Biochemist: Our target is acylphosphatase from Enterococcus dongliensis, and the binder is a nanobody. Residues are numbered sequentially along each chain.
Target sequence: MKMHFNITGRVQGVGFRYTTYQLAVEIGVTGTVKNEADGSVTIEAVGTSEQIEQFLTRLKNPQNPFAKVKHIEQYEDPTIKDFDKFSVVY
Starting nanobody: QVQLVETGGGLVQAGGSLRLSCAASGNVSRILNMGWFRQAPGKQRELVAAIDIFGDIAYADSVKGRFTISRDNTKGSVYLQMNSLKPEDTAVYYCAALVSLEGGKTVTYWGRGTQVTVSS

Structure prediction before any mutation:
């Protein structure tokens, strides 16, 4: 399963990319997390349906007083390439 | 364990400036980001500014253009330059650090706070 996420809120400068990376490694999701110029964060995530659902549930509630997730736009995107790891991208 | 010590608070007239400093000590290598929160009496604690290990910065809308956060990576210190201060900036200012733990978990450490009072 290959998913695109766009996350809006207070999500840049607040440790969100790194904690997303740690979460992905813990669950076994591969892909990328990137800050966007508009202040949002984009994630490309590859894993089983179960892994993706667990990942999304944890993303919604970052347990981090610096971060605040307001909205997650999501869709399946079969054009996402396969990844061998999860990476923070510039 | 991380300990945070704030300095630089005090009394200042409206339009004035203050510079807050936060020194981190202990196991600082796992700090993911640091920043400043503030709490006025009867209000919720709110984020003022934060800076992460990648150098990305967040500001509260109410302080943008007036406050500047900076970091000395070699010392594990963060600073808040507060210019054009207003009476509504009066609060206790807390330094905070987000620290990574094993298993993708985090914990937040808080300083004791420093009072900033802006008089008319």
């Amino acid at each position: 399963m290959k998913m695109h996420f766009n996350i809006t809120g207070r999500v840049q400068g607040v440790g969100f990319r790194y904690t997303t990376y740690q979460l992905a490694v813990e669950i076994g999701v591969t892909g990328t997390v990137k800050n966007e110029a508009d202040g949002s964060v984009t994630i490309e995530a590859v894993g089983t349906s179960e892994q993706i659902e667990q990942f999304l549930t944890r993303l919604k509630n970052p347990q981090n007083p610096f971060a605040k997730v307001k909205h997650i736009e999501q869709y399946e995107d079969p054009t996402i390439k396969d990844f061998d790891k999860f990476s923070v991208v510039y | 364990q991380v300990q945070l010590v704030e300095t630089g608070g005090g009394l200042v007239q409206a339009g004035g400036s203050l510079r807050l400093s936060c020194a981190a000590s202990g196991n600082v290598s796992r700090i993911l980001n640091m920043g400043w929160f503030r709490q006025a009496p009867g209000k919720q604690r709110e984020l003022v500014a934060a800076i992460d290990i990648f150098g990305d910065i967040a500001y509260a809308d109410s302080v943008k253009g007036r406050f500047t956060i900076s970091r000395d990576n070699t010392k594990g210190s963060v600073y808040l330059q507060m210019n054009s201060l207003k009476p509504e900036d009066t609060a206790v200012y807390y330094c905070a650090a987000l620290v990574s733990l094993e298993g993708g978990k985090t914990v937040t450490y808080w300083g004791r706070g420093t009072q900033v009072t802006v008089s008319s």
The structures and binding outcomes we discuss are all computed estimates; none has been measured. The first design carries G35Y, which puts a large aromatic side chain in CDR1 where glycine has none. How does it fare?

Structural biologist: It ranks far lower than the starting design, so Gly35 stays. Gly35 makes only slight contact with the target's Phe66, and with Tyr35 the model settles on no reliable placement, so its new contacts can't be read. The likely problem is size: a bulky ring where there was almost nothing.

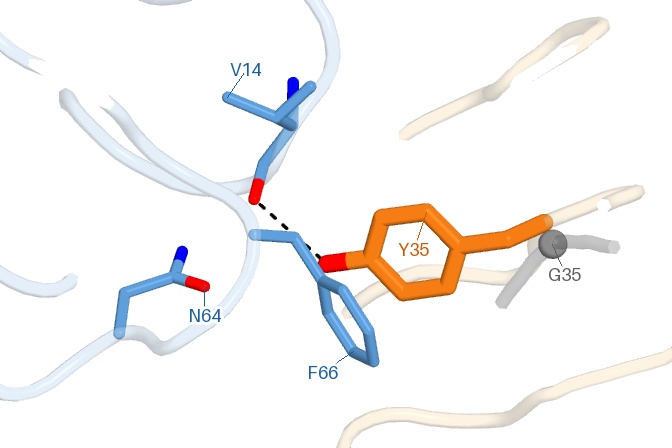
Close-up of G35Y near the target's Val14, Asn64 and Phe66, with the old side chain in gray, the new one in orange and the target's residues in blue. Here and below, any dashes link polar atoms that lie close in one sampled model; the text goes by what most predictions agree on, which may be fewer bonds.

Biochemist: Next is A96I, at the start of CDR3, a small nonpolar side chain exchanged for a larger one.

Structural biologist: The calculation disfavors it, and the working design is still the starting one. Both Ala96 and Ile96 lie against the target's Phe66, so that contact survives. What disappears is the contact between the binder's Trp110 and the target's Pro65. I infer that the extra bulk costs more nearby than it adds at Phe66.

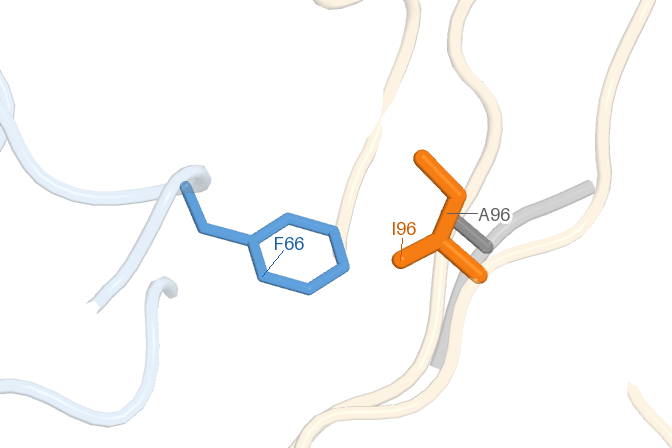
Close-up of A96I beside the target's Phe66.

Biochemist: Then a pair: G35W in CDR1, with I57N in CDR2, which swaps a nonpolar side chain for a polar one.

Structural biologist: This design is computed to be strongly unfavorable, and neither mutation is kept. Gly35 and Ile57 start with only minor contacts, to the target's Phe66 and Gly13 respectively. The variant has no dependable modelled pose. Tryptophan's size at position 35 is a plausible cause, given G35Y, but the pair can't be separated.

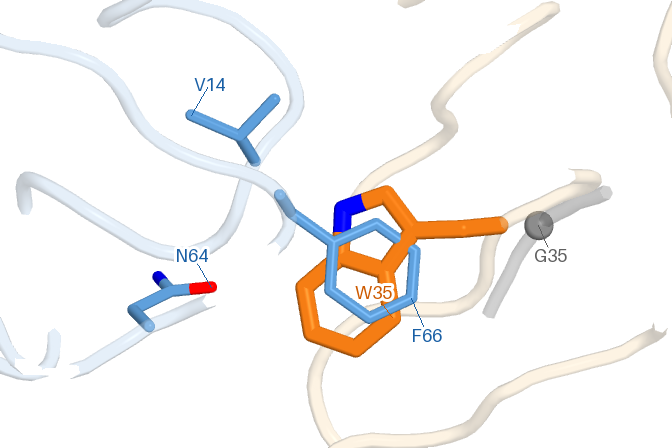
Close-up of G35W, with the variant laid onto the earlier design's pose, near the target's Val14, Asn64 and Phe66.

Biochemist: What about D52N in CDR2 with G104N in CDR3? The first removes a negative charge; the second adds a polar side chain.

Structural biologist: It is far less likely to bind, by the model, so the working design is unchanged. Asp52 rests on the target's Gly13, and Asn52 keeps only a trace of that. Residue 104 has just glancing contacts either way. Elsewhere, the binder's Phe54 loses the target's Arg17, and Asp56 loses its hydrogen bond to Asn35. Those losses may explain the drop, but not which mutation causes it.

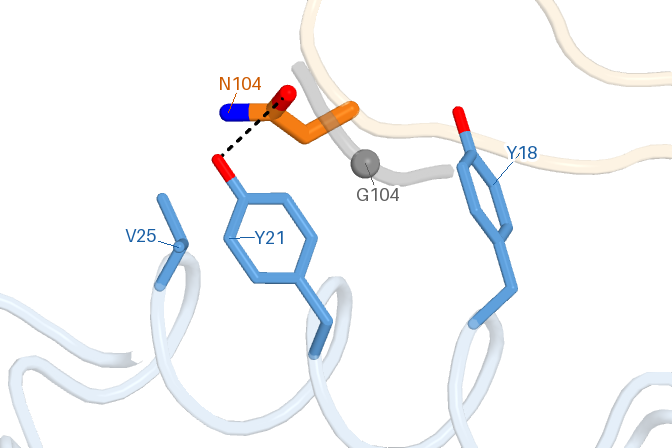
Close-up of G104N, with the old binder laid onto the new pose, near the target's Tyr18, Tyr21 and Val25.

Biochemist: Another pair: D52H in CDR2 and L98R in CDR3, the latter trading a nonpolar side chain for a long, charged one.

Structural biologist: That ranks far lower too, and both original residues remain. Asp52 touches the target's Gly13, while Leu98 lies against Asn64 and Phe66. The variant yields no trustworthy placement. A charge replacing a greasy side chain beside Phe66 is a reasonable suspect, though D52H could equally contribute.

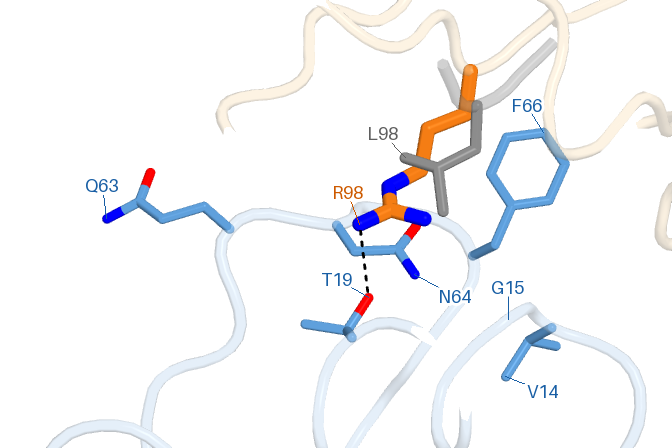
Close-up of L98R near the target's Val14, Gly15, Thr19, Gln63, Asn64 and Phe66.

Biochemist: Now N33V in CDR1 with A58N in CDR2: one position becomes nonpolar, the other polar.

Structural biologist: The calculation favors this design, and it becomes the working design with both mutations. Val33 keeps Asn33's contacts with the target's Val14 and Phe66, now with a nonpolar side chain that probably suits them better. Ala58 had only light contact with Gln12 and Val14; Asn58 rests on Arg10 and Val14, and its side chain hydrogen-bonds to the backbone of Gln12. The gain belongs to the pair until something separates them.

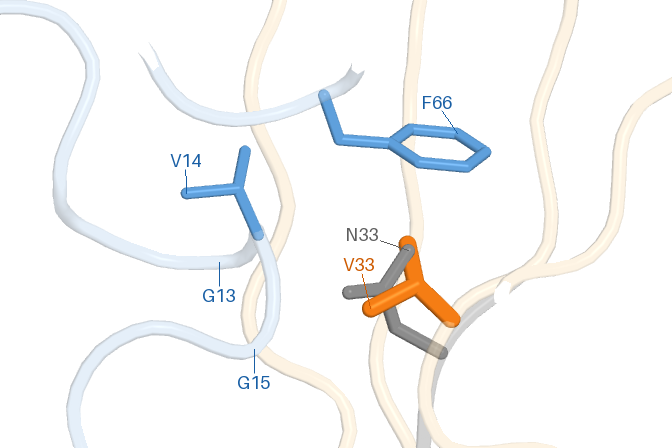
Close-up of N33V near the target's Gly13, Val14, Gly15 and Phe66.

Biochemist: On that design, consider L101Y and G103E, both in CDR3. One adds an aromatic ring, the other a negative charge.

Structural biologist: Together they are predicted to be tolerated, with no real change in rank, so they aren't adopted. Leu101 only grazes the target's Gln22, and Gly103 offers a backbone hydrogen bond to Arg58. Neither replacement holds a steady contact with the target. This stretch of CDR3 seems to contribute little.

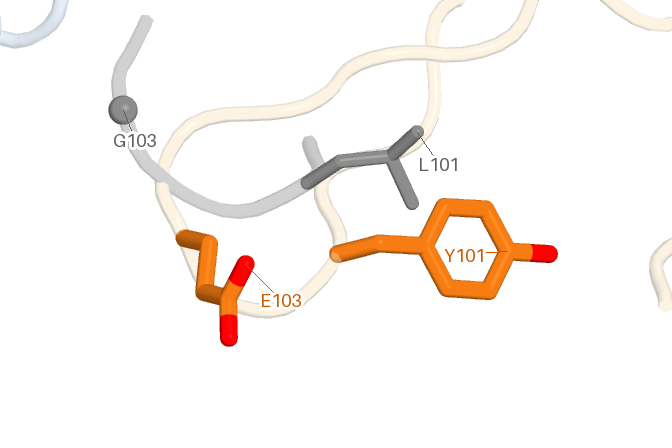
Close-up of L101Y and G103E, with the old binder laid onto the new pose and no target residue close enough to be drawn.

Biochemist: V33Q and G103H come next. Position 33 turns polar again, and CDR3 gains an imidazole.

Structural biologist: The pair is computed to be highly unfavorable, so Val33 and Gly103 stay. Oddly, the contacts look richer. Gln33 still touches the target's Val14 and Phe66 and adds hydrogen bonds to the backbones of Gly13 and Gly15. His103 reaches Glu26 and keeps the backbone bond to Arg58. The contacts don't explain the fall; perhaps burying a polar side chain at position 33 is costly.

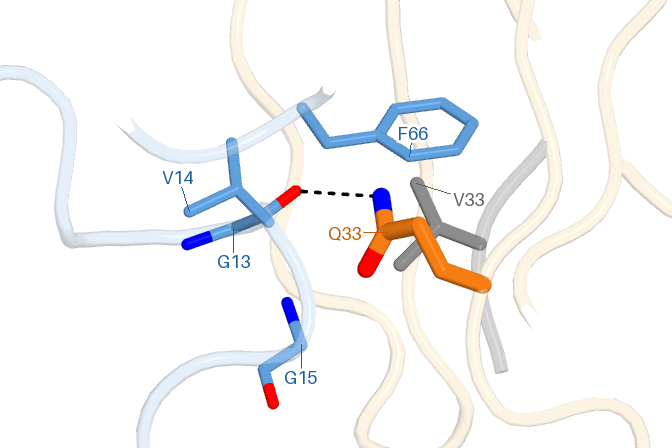
Close-up of V33Q near the target's Gly13, Val14, Gly15 and Phe66.

Biochemist: G35Y returns, this time with N58H in CDR2.

Structural biologist: It ranks far lower, and the working design stands. Here Tyr35 does find contacts, with the target's Val14 and Phe66, but the whole pose shifts. The binder's Val33 and Leu47 lose Phe66, and Phe37 loses Pro65. His58 still touches Arg10 and Val14 without the hydrogen bond to Gln12. The ring at position 35 probably displaces its neighbors, although N58H may add to the damage.

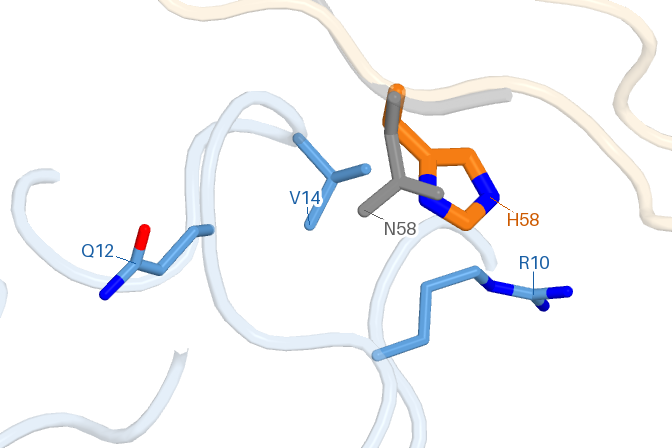
Close-up of N58H near the target's Arg10, Gln12 and Val14.

Biochemist: L32I in CDR1 is subtler: the same atoms, branched differently.

Structural biologist: It is predicted to be advantageous, and Ile32 joins the working design. Leu32 and Ile32 both lie against the target's Tyr18. With isoleucine, the binder's Ile53 and Phe54 reach Tyr18 as well. Wider nonpolar cover over that aromatic ring is a sensible explanation.

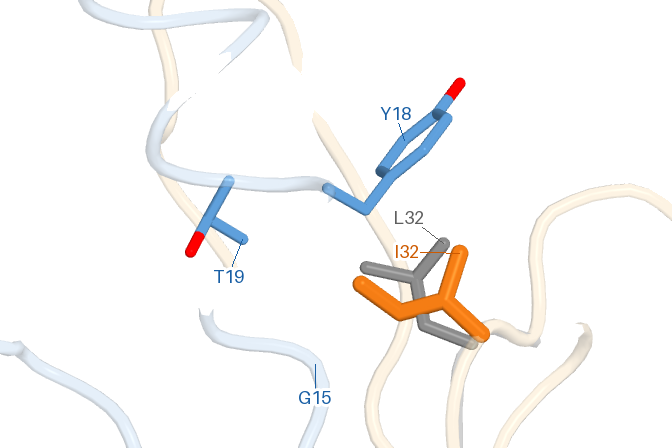
Close-up of L32I near the target's Gly15, Tyr18 and Thr19.

Biochemist: Does phenylalanine suit position 35? The design is G35F with A96V, a modest enlargement in CDR3.

Structural biologist: By the model, it is much less likely to bind, and neither mutation is carried forward. Phe35 rests on the target's Phe66, but Val96 hardly meets that residue, which Ala96 contacted properly. Val33 and Leu47 also lose Phe66, and Phe37 loses Pro65. Crowding is the likely theme, with the blame shared between two enlarged positions.

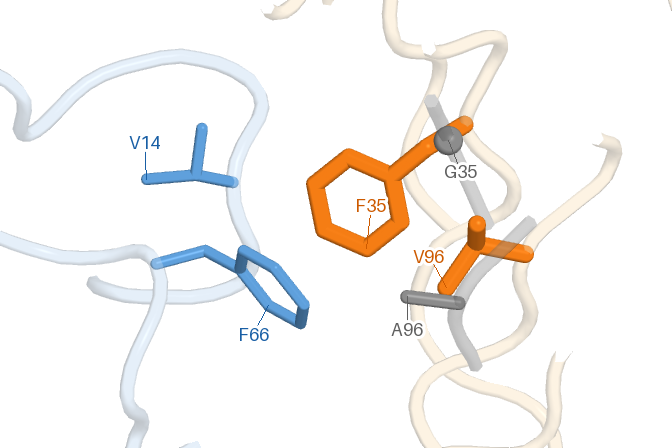
Close-up of G35F and A96V near the target's Val14 and Phe66.

Biochemist: G104S adds a small hydroxyl side chain in CDR3.

Structural biologist: Its rank is essentially unchanged, so Gly104 is retained. Ser104 gains contact with the target's Gln22 and Glu26, plus hydrogen bonds to Glu26 and Arg58. Meanwhile, backbone hydrogen bonds from Leu101 to Gln22 and from Gly103 to Arg58 vanish. Gains and losses may simply cancel.

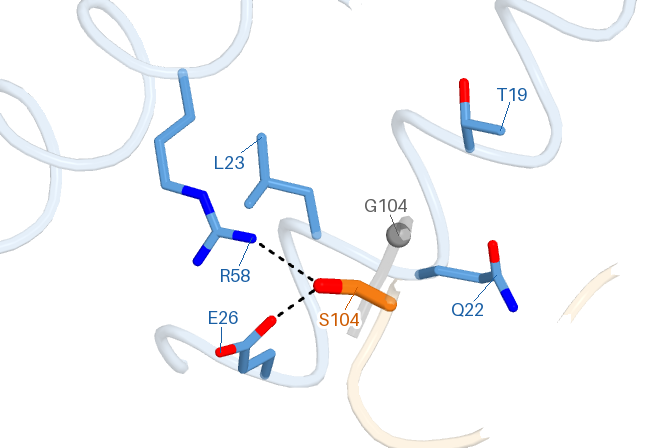
Close-up of G104S near the target's Thr19, Gln22, Leu23, Glu26 and Arg58.

Biochemist: D56F and N58W place two aromatic side chains in CDR2.

Structural biologist: The calculation disfavors them, and the working design keeps Asp56 and Asn58. Asp56 forms a salt bridge with the target's Arg17 and a hydrogen bond to Asn35; Phe56 merely lies against both. Trp58 keeps Arg10 and Val14 but not the hydrogen bond to Gln12. Losing the charge that answers Arg17 is a likely reason, though the mutations were paired.

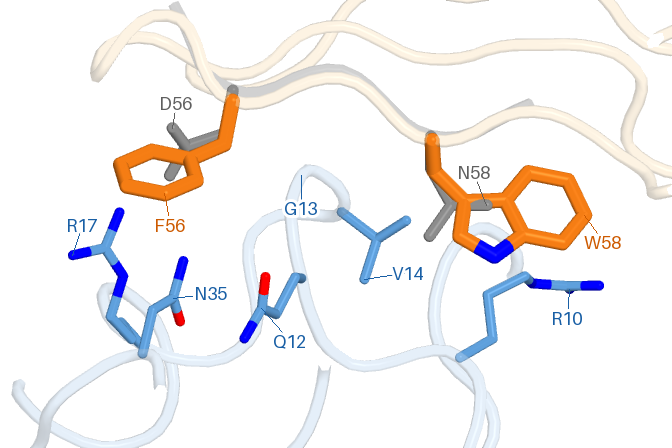
Close-up of D56F and N58W near the target's Arg10, Gln12, Gly13, Val14, Arg17 and Asn35.

Biochemist: Two CDR3 mutations now: A97S, a small polar change, and T106N, which swaps a hydroxyl for an amide.

Structural biologist: This design ranks higher and becomes the working design. Residue 97 only brushes the target's Phe66 before and after. Thr106 hydrogen-bonds to the backbone of Gln63, whereas Asn106 bonds with Gln22. The binder's Arg30 also gains contact and a hydrogen bond with Tyr18, and Ile32 touches Gly15. The backbone bonds from Leu101 and Gly103 are lost. Asn106's new partner may help, but A97S can't be excluded.

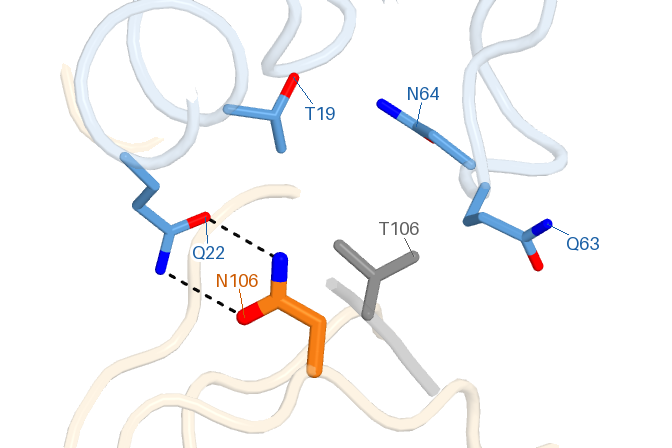
Close-up of T106N near the target's Thr19, Gln22, Gln63 and Asn64.

Biochemist: N106A tests that position directly by removing the amide.

Structural biologist: It is computed to be unfavorable, so Asn106 stays. Ala106 has no steady contact with the target, and the hydrogen bond to Gln22 goes. So do Arg30's contacts with Tyr18 and Ile32's with Gly15. With Ser97 unchanged, this suggests that Asn106 itself matters.

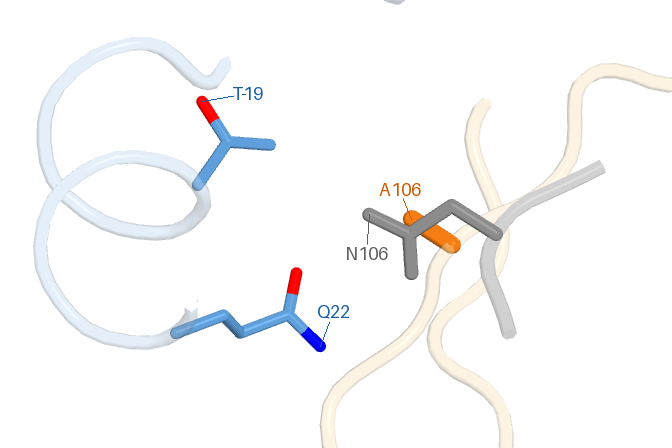
Close-up of N106A near the target's Thr19 and Gln22.

Biochemist: N58A in CDR2 and N106S in CDR3 shorten two polar side chains at once.

Structural biologist: The pair ranks lower and is set aside. Asn58 rests on the target's Arg10, Gly13 and Val14 and bonds to Gln12's backbone; Ala58 keeps only faint contacts. Ser106 loses the bond to Gln22, presumably being too short, and the Arg30 and Ile32 contacts disappear again. Which mutation weighs more is unclear from this design alone.

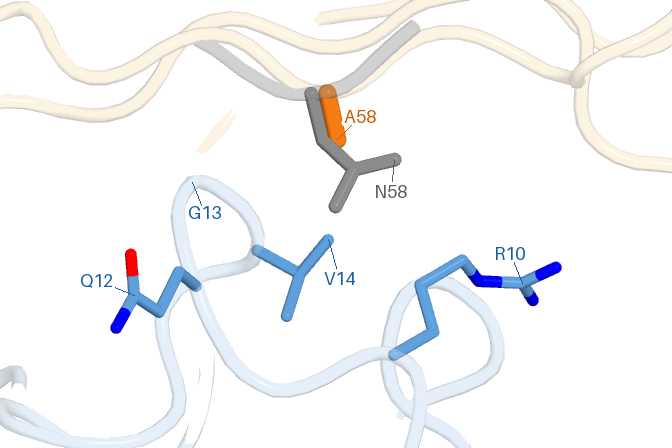
Close-up of N58A, from the design that also carries N106S, near the target's Arg10, Gln12, Gly13 and Val14.

Biochemist: D52P in CDR2 replaces an acid with a nonpolar, rigid residue.

Structural biologist: It is predicted to be damaging, and Asp52 remains. Asp52 touches the target's Gly13 and Val14; Pro52 keeps only Gly13. Arg30 loses Tyr18 and Ile32 loses Gly15, so the harm probably extends beyond the mutated position.

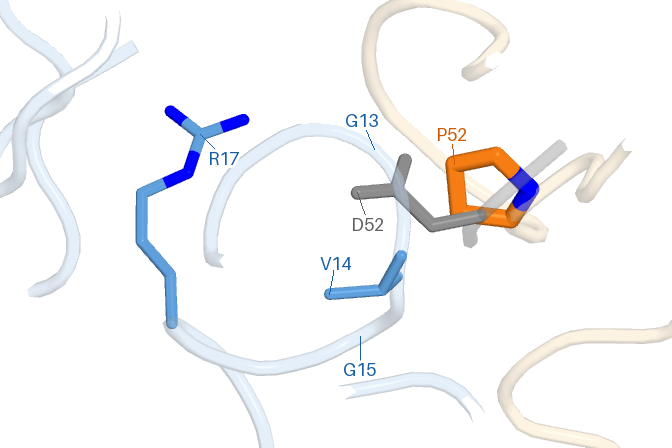
Close-up of D52P near the target's Gly13, Val14, Gly15 and Arg17.

Biochemist: And N58A by itself?

Structural biologist: It ranks about level, so the working design keeps Asn58. Ala58 retains Gly13 but gives up the target's Arg10 and Val14 and the bond to Gln12. Evidently those contacts add little to the prediction here. That points to N106S as the weightier half of the earlier pair.

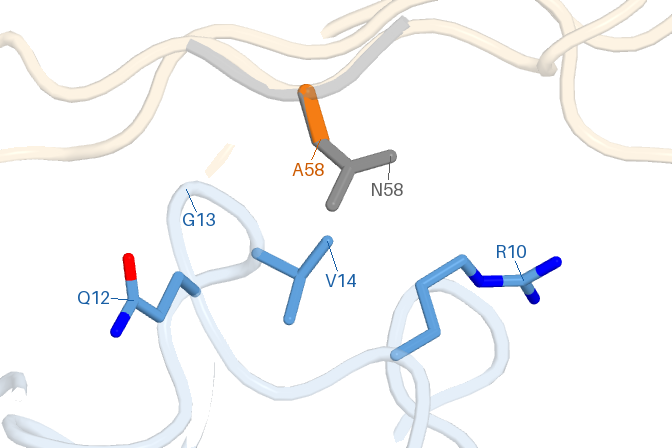
Close-up of N58A as a single mutation near the target's Arg10, Gln12, Gly13 and Val14.

Biochemist: N106Y offers a large aromatic side chain in CDR3 instead.

Structural biologist: It is less likely to bind, by the model, and Asn106 is kept. Tyr106 lies against the target's Tyr18 and Thr19 but gives up Gln22, while the Arg30 and Ile32 contacts vanish once more. The added aromatic surface seemingly doesn't repay those losses.

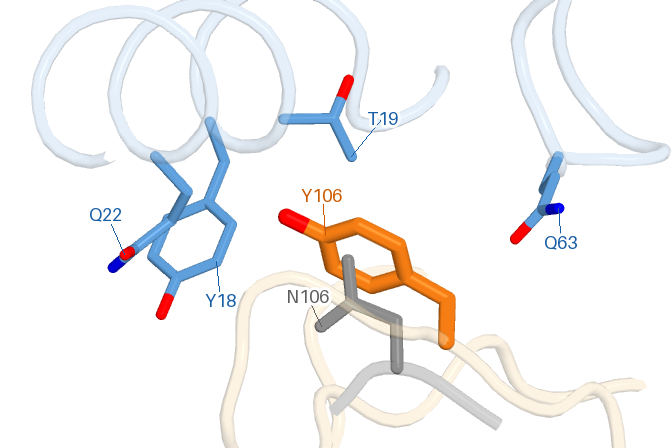
Close-up of N106Y near the target's Tyr18, Thr19, Gln22 and Gln63.

Biochemist: So where does the working design end up?

Structural biologist: With L32I, N33V, A58N, A97S and T106N, it is predicted to rank far above the start.
Final nanobody: QVQLVETGGGLVQAGGSLRLSCAASGNVSRIIVMGWFRQAPGKQRELVAAIDIFGDINYADSVKGRFTISRDNTKGSVYLQMNSLKPEDTAVYYCASLVSLEGGKNVTYWGRGTQVTVSS

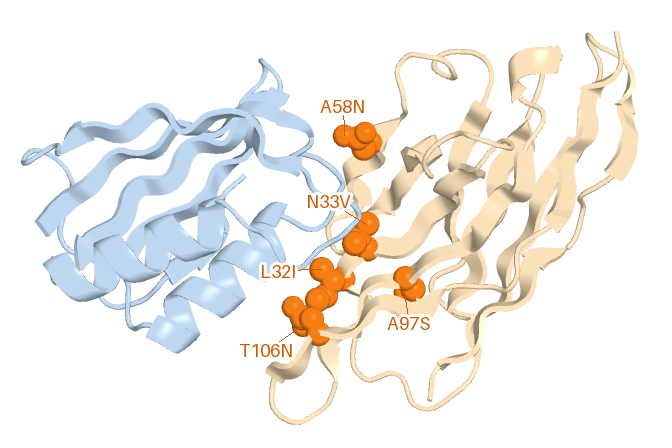
The whole final complex, with the target in pale blue, the binder in pale orange and the side chains that differ from the start as orange spheres.

Biochemist: What does this target want from a binder?

Structural biologist: The predictions favor a nonpolar center around the target's Phe66 and Pro65, formed by the binder's Val33, Phe37, Leu47, Ala50, Ala96, Leu98, Thr108 and Trp110. Phe37, Leu47, Ala50, Thr108 and Trp110 were never mutated, so their roles are read from contacts alone. Keep position 35 as glycine: every aromatic tried there ranks far lower, though only G35Y was tested alone. Keep position 96 small, and position 98 nonpolar, with the caveat that L98R came with D52H.

Over the target's Tyr18, isoleucine at position 32 is favored, with Ile53 and Phe54 alongside. Asp56 suits Arg17 by charge, though its replacement was tested only in a pair. Asp52 is best left alone; proline fails by itself, and asparagine and histidine fail in pairs. At position 106, asparagine, which can pair with Gln22, outranks alanine and tyrosine, and probably serine.

Position 58 is more forgiving: alanine matches asparagine. That makes N33V the likelier source of the gain it shared with A58N, though not a proven one. Positions 101, 103 and 104 offer little leverage in the changes tolerated there. Above all, avoid bulk beside Phe66, and don't judge a mutation by its new contacts alone: V33Q, paired with G103H, gained several and still ranked far lower.